A tryptophan with its broad indole ring available for packing is the most distinctive residue of this site, and a second one sits a helical turn away. The target is a response regulatory domain-containing protein from Actinomycetota, possibly just one domain of it, and the binder is a 65-residue minibinder. All structures and binding effects here are computed, with no experimental measurements behind them.

Target: MSAEATASQSGSTAGSPPGSLRILVYSDDRTTRDKVKFGIGKRPERDLPPVEFVECATQYAVLKELDAGGIDVVILDGEAVPAGGMGIARQLKDEIFNCPPILVLTGRVQDAWLATWSRAEAAVPYPIDPVALCRATVALARQRLAATSGR

Starting binder: SILRQKIIDRIMIKILNKMIALNKEVQKIDELEKTGKSKVSEETYQKMKKRVEEYDKMLRELPAL

Co-folded model of the target and the binder:
Amino acid sequence: MSAEATASQSGSTAGSPPGSLRILVYSDDRTTRDKVKFGIGKRPERDLPPVEFVECATQYAVLKELDAGGIDVVILDGEAVPAGGMGIARQLKDEIFNCPPILVLTGRVQDAWLATWSRAEAAVPYPIDPVALCRATVALARQRLAATSGR
Amino acid sequence: SILRQKIIDRIMIKILNKMIALNKEVQKIDELEKTGKSKVSEETYQKMKKRVEEYDKMLRELPAL
């Protein structure tokens, strides 16, 4: 596992290492995870650390990665099965201390009140616009980095 | 109470996951119908869509309990 294993093997302290912005991408569908990674890219902003993606295909993997720490932004596919991203978002906000900001990809039956109930900080509807996705992801990354630096 | 809220949230998560999965099956039927390849009866298709709507209604009503 190239990028994912590198980030996991760093043995970093709690919080993100200074050299990378670690973004968790959850969907059971690899094509969806690839679209997210492609839309964001490895260097979406020059003043942010380069991106390292942590891909998860299951709810269990998401929980395991967040328990281990070092994730800066969480992107959850609301259309994923058997566990949809909005339900996972609600669970993470209840269970993970200092939970990183969450972006959900929203399907047609997952309207604004469900996104509010999930407590996700951002939502990007299907079909995924890579510009909107990247902008929302960068905004959450800046929010996270400001909070961990004390400003 | 905190315990009651946690129980409601868990029920909502289960219903939401069922709704998402069923709606994906409806979407597959929609795509097959565009090409005339759907093998699902109109009655079955309408029952699936109604069940998605029932899940949505349950989700909207549960927080008021």

The target's tryptophans are W113 and W117. Binder M12, on helix 1, packs against both, while L59 and R60, on helix 2, rest on W113. Binder I13 covers target G87 and W117, and L16 meets target M86 and L114. Further along helix 1, binder N17, I20 and K24 lie against the target loop running from E79 to G84. Salt bridges join binder D9 to target R90 and binder R60 to target D111.

## Candidate 1: M19R

M19R, on helix 1, gives a predicted gain. The methionine packs on target V109, whereas the arginine lies along target R108 and forms a salt bridge with target D111. Binder D56 also picks up a salt bridge to R108. These pairings probably outweigh having two positive charges close together. This design becomes the running best, and R19 is carried forward.

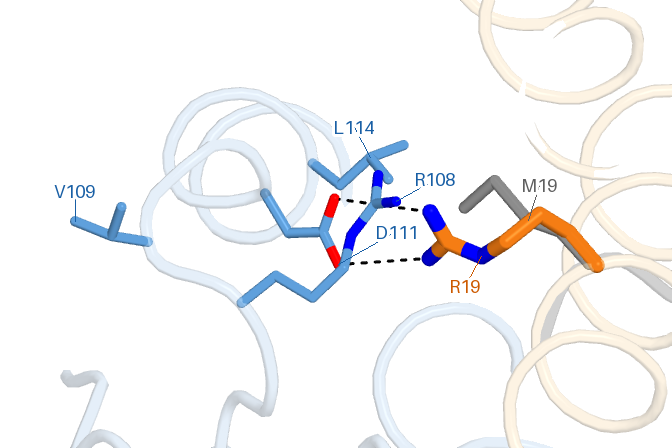
M19R beside target R108, V109, D111 and L114, with the old side chain gray, the new one orange and the target's residues blue. Dashes in these pictures mark polar contacts in a single prediction; the discussion ignores those that don't recur across predictions.

## Candidate 2: I20P

I20P scores far below the running best. The isoleucine packs against target E79, but with proline the complex cannot be modelled reliably. Proline lacks the amide hydrogen that a helix needs, so it may distort helix 1.

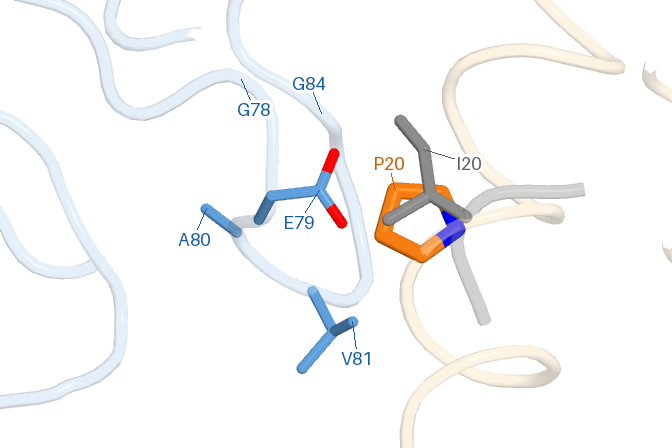
I20P with target G78, E79, A80, V81 and G84.

## Candidate 3: D9F

With D9F, the predicted loss is large. The aspartate on helix 1 pairs with target R90, and the variant has no dependable binding arrangement. A neutral ring cannot replace that salt bridge, which is a plausible cause, though its bulk could also matter.

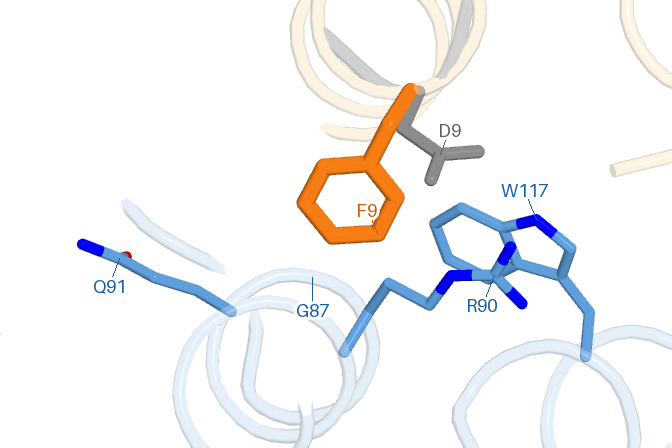
D9F laid onto the earlier design's pose, with target G87, R90, Q91 and W117.

## Candidate 4: R19F

R19F brings a large predicted loss. Where arginine reaches target R108 and D111, phenylalanine makes no lasting contact. Binder D56 loses its bridge to R108 and binder K24 stops packing on target E79, although binder L16 regains target M86. A rigid ring seems poorly suited to this charged patch.

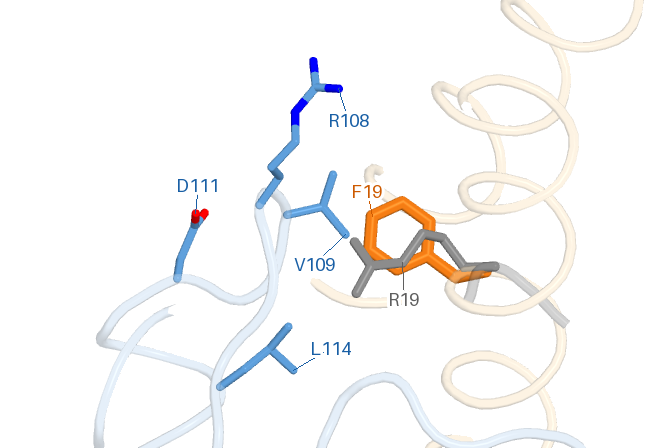
R19F with target R108, V109, D111 and L114.

## Candidate 5: A21E

A21E lands far below the running best. The alanine on helix 1 only grazes target V81, while glutamate packs on both V81 and P82, and binder K24 loses its packing on target E79. The added contact may come at the price of putting a charge against nonpolar loop residues.

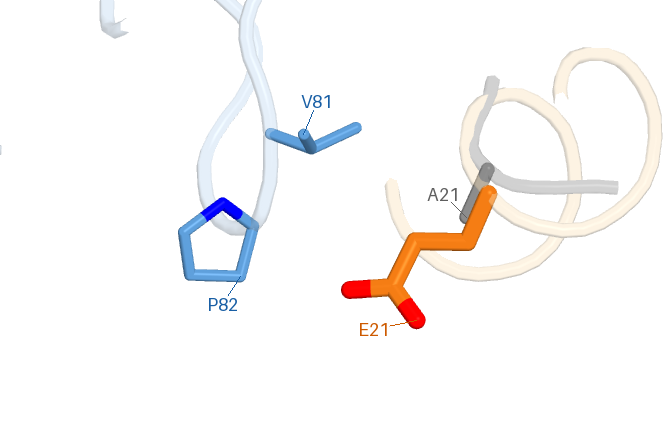
A21E with target V81 and P82.

## Candidate 6: I20L

Even the conservative I20L produces a large predicted loss. Leucine still packs on target E79, but binder R19 loses its bridge to target D111 and binder K24 no longer packs on E79. Moving the side chain's branch point apparently unsettles the neighbouring contacts.

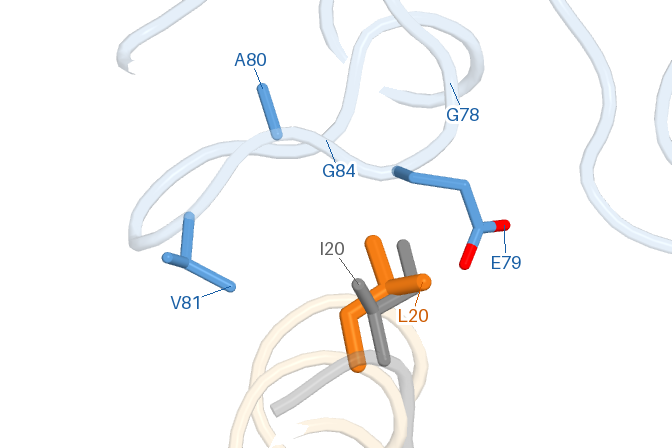
I20L with target G78, E79, A80, V81 and G84.

## Candidate 7: R19P

R19P scores far below the running best. Arginine's contacts with target R108 and D111 give way to a complex too uncertain to interpret. Proline removes the charge and probably strains helix 1 as well.

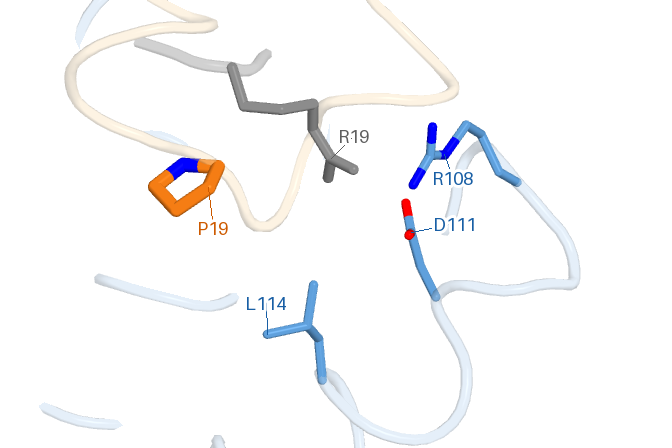
R19P laid onto the earlier design's pose, with target R108, D111 and L114.

## Candidate 8: A21K

For A21K, the result is a large predicted loss. Alanine just brushes target V81, and with lysine the binder has no reliable placement. Since both charges fare badly here, the likely trouble is length, or charge of either sign, beside the loop.

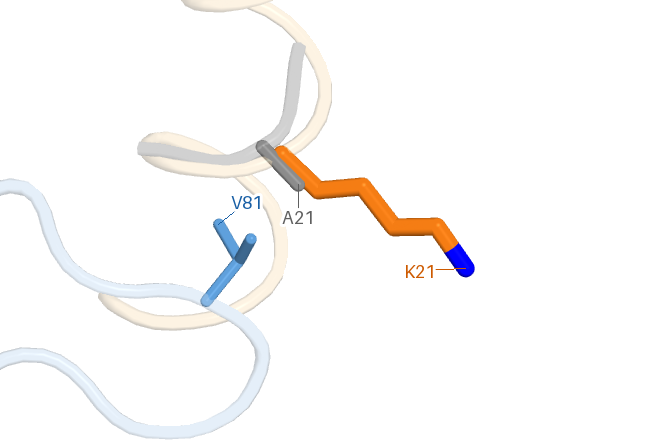
A21K laid onto the earlier design's pose, with target V81.

## Candidate 9: I20E

I20E scores below the running best. Isoleucine's packing on target E79 is replaced by a carboxylate close to both E79 and target D111, where repulsion is expected. The contacts do not explain why this costs less than leucine does.

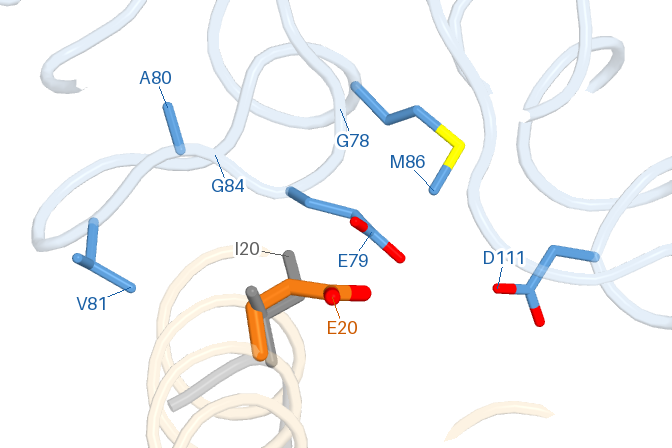
I20E with target G78, E79, A80, V81, G84, M86 and D111.

## Candidate 10: L59R

L59R, on helix 2, gives a large predicted loss. Leucine rests on target W113, whereas the arginine variant yields no trustworthy model of the complex. Arginine can stack on tryptophan, but this spot seems to need a compact nonpolar side chain.

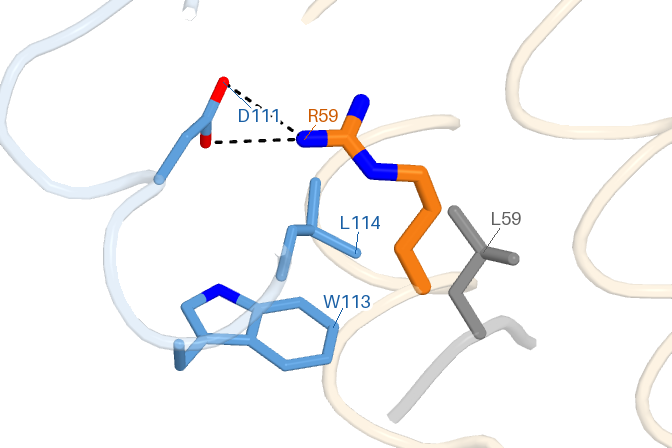
L59R with target D111, W113 and L114.

## Candidate 11: D56E

D56E, also on helix 2, falls far below the running best. Glutamate keeps the salt bridge to target R108 and is no longer close to the like charge of target D111. Binder D9 gains a hydrogen bond to target W117 and binder K24 a bridge to target D28, but binder R60 stops packing on target W113. That lost packing may matter, though these mixed changes do not readily explain so large a drop.

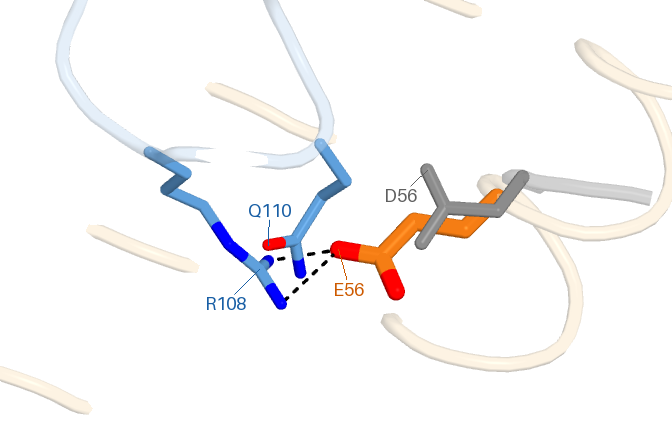
D56E with target R108 and Q110.

## Candidate 12: K6Q

K6Q, early in helix 1, shows a predicted loss. Lysine makes only glancing contact with target D94, and glutamine makes none consistently. Binder M12 also loses its packing on target W113. The positive charge may help by offsetting the closeness of binder D9 to D94.

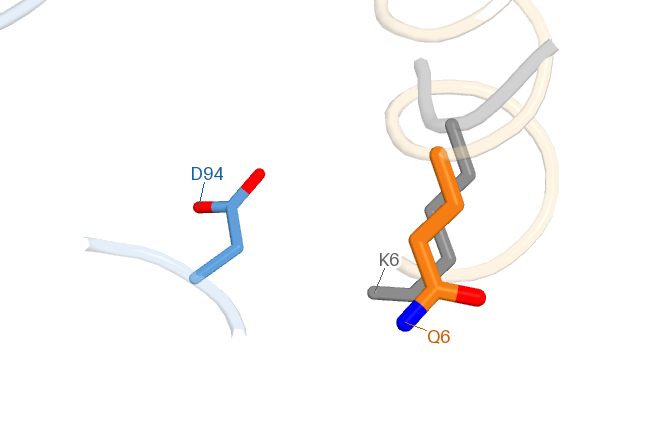
K6Q with target D94.

## Candidate 13: L59F

L59F scores far below the running best. Phenylalanine keeps leucine's contact with target W113 and adds target L114, so lost contact is not the explanation. Together with the arginine result, this suggests limited room for anything larger than leucine.

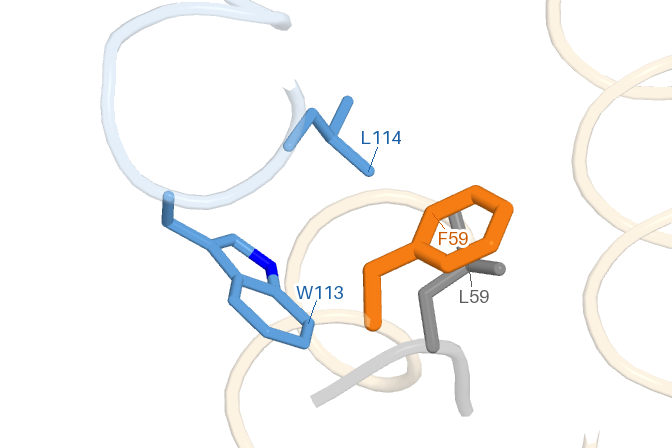
L59F with target W113 and L114.

## Candidate 14: L16W

A large predicted loss follows from L16W, in the middle of helix 1. Leucine packs on target L114, and tryptophan adds target M86 and a hydrogen bond to the backbone of target G78. Binder I20 now reaches target V81, but binder R19 loses its bridge to target D111. The bulky ring probably displaces its neighbours.

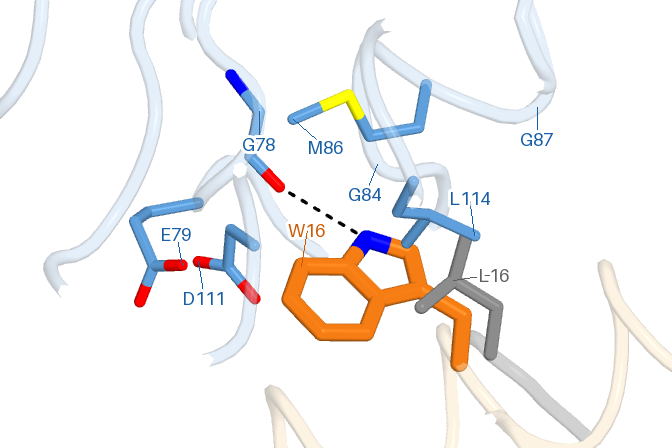
L16W with target G78, E79, G84, M86, G87, D111 and L114.

## Candidate 15: P63H

P63H, near the end of helix 2, scores above the running best. Proline has no consistent contact with the target, while histidine packs on both W113 and W117. Binder D9 also gains a hydrogen bond to W117. The imidazole ring likely helps by covering exposed indole surface. This design, with R19 and H63, is the new running best.

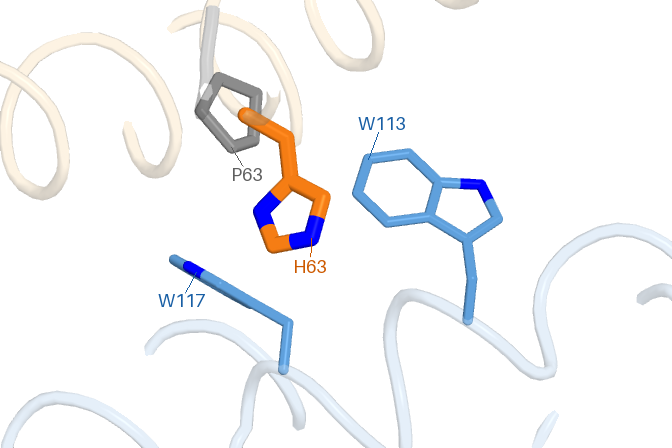
P63H with target W113 and W117.

## Candidate 16: R19N

R19N gives a predicted loss. Arginine packs along target R108 and pairs with target D111, whereas the short, neutral asparagine only skims R108. As with the other residues tried here, the inference is that this position benefits from both reach and positive charge.

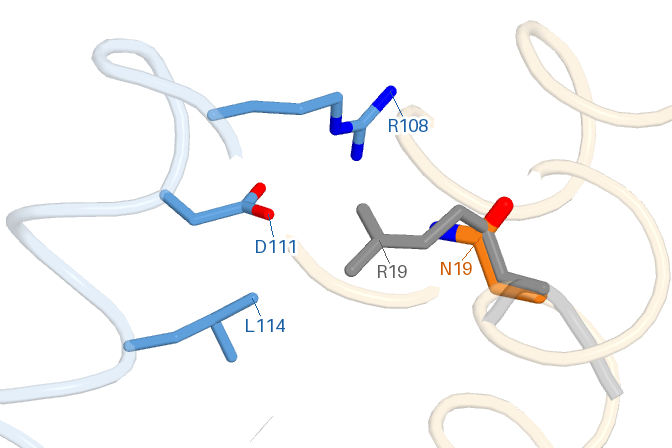
R19N with target R108, D111 and L114.

## Candidate 17: N17E

N17E, on helix 1, comes in below the running best. Asparagine packs on target A83 and hydrogen-bonds to the backbone of target G84. Glutamate keeps A83 and adds target P82, and binder K24 reaches target V81, but the hydrogen bond is gone. The extra packing apparently cannot make up for it.

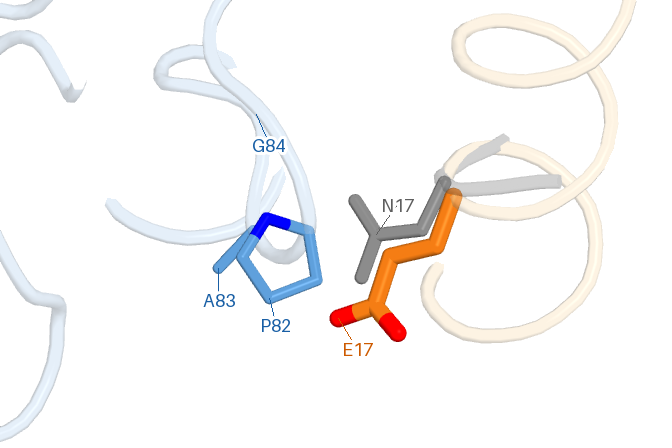
N17E with target P82, A83 and G84.

## Candidate 18: L16D

L16D causes a large predicted loss. Leucine's packing on target L114 disappears, aspartate finds no stable partner, and the binder adopts a different pose. Burying a carboxylate against this nonpolar patch is probably too costly.

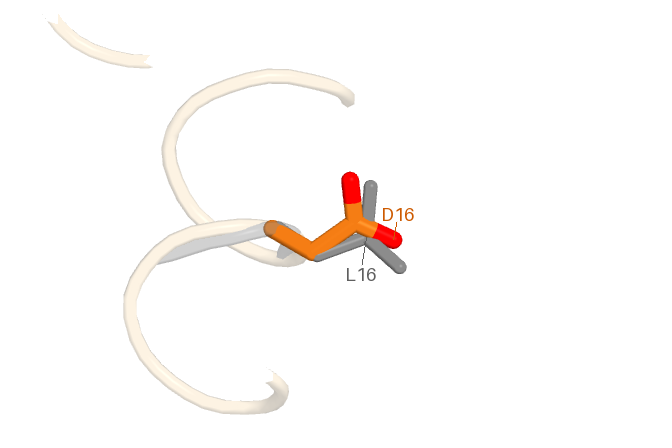
L16D, with the old binder laid onto the new pose and no target residue close enough to be drawn.

## What the predictions favor

The best design overall carries M19R and P63H. It scores far above the starting binder, and its interface is predicted with confidence.

Final binder: SILRQKIIDRIMIKILNKRIALNKEVQKIDELEKTGKSKVSEETYQKMKKRVEEYDKMLRELHAL

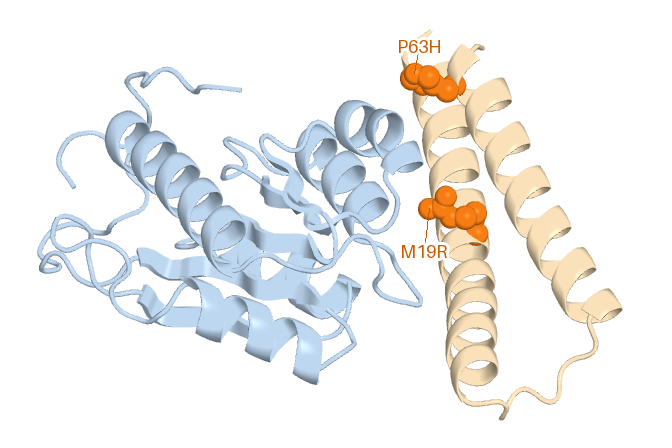
The whole final complex, with the target pale blue, the binder pale orange and the side chains at M19R and P63H as orange spheres.

The predictions favor covering target W113 and W117 with binder M12, I13, L59, R60 and a ring such as histidine at 63. Binder positions 16 and 59 do best with leucine, against target L114 and W113 respectively, and larger aromatics score far lower even when they touch more of the target.

At the charged edges, the models favor a long, positive R19 reaching target D111, a short, acidic D56 pairing with target R108, and D9 pairing with target R90, with K6 near target D94. Along the target's E79 to G84 loop, they favor N17 for its backbone hydrogen bond, the beta-branched I20 and a small A21.

The changes to avoid are proline within helix 1, charged residues at binder positions 16, 20, 21 and 59, and extra bulk where the fit already appears snug. Even leucine for I20 or glutamate for D56 is predicted to be costly.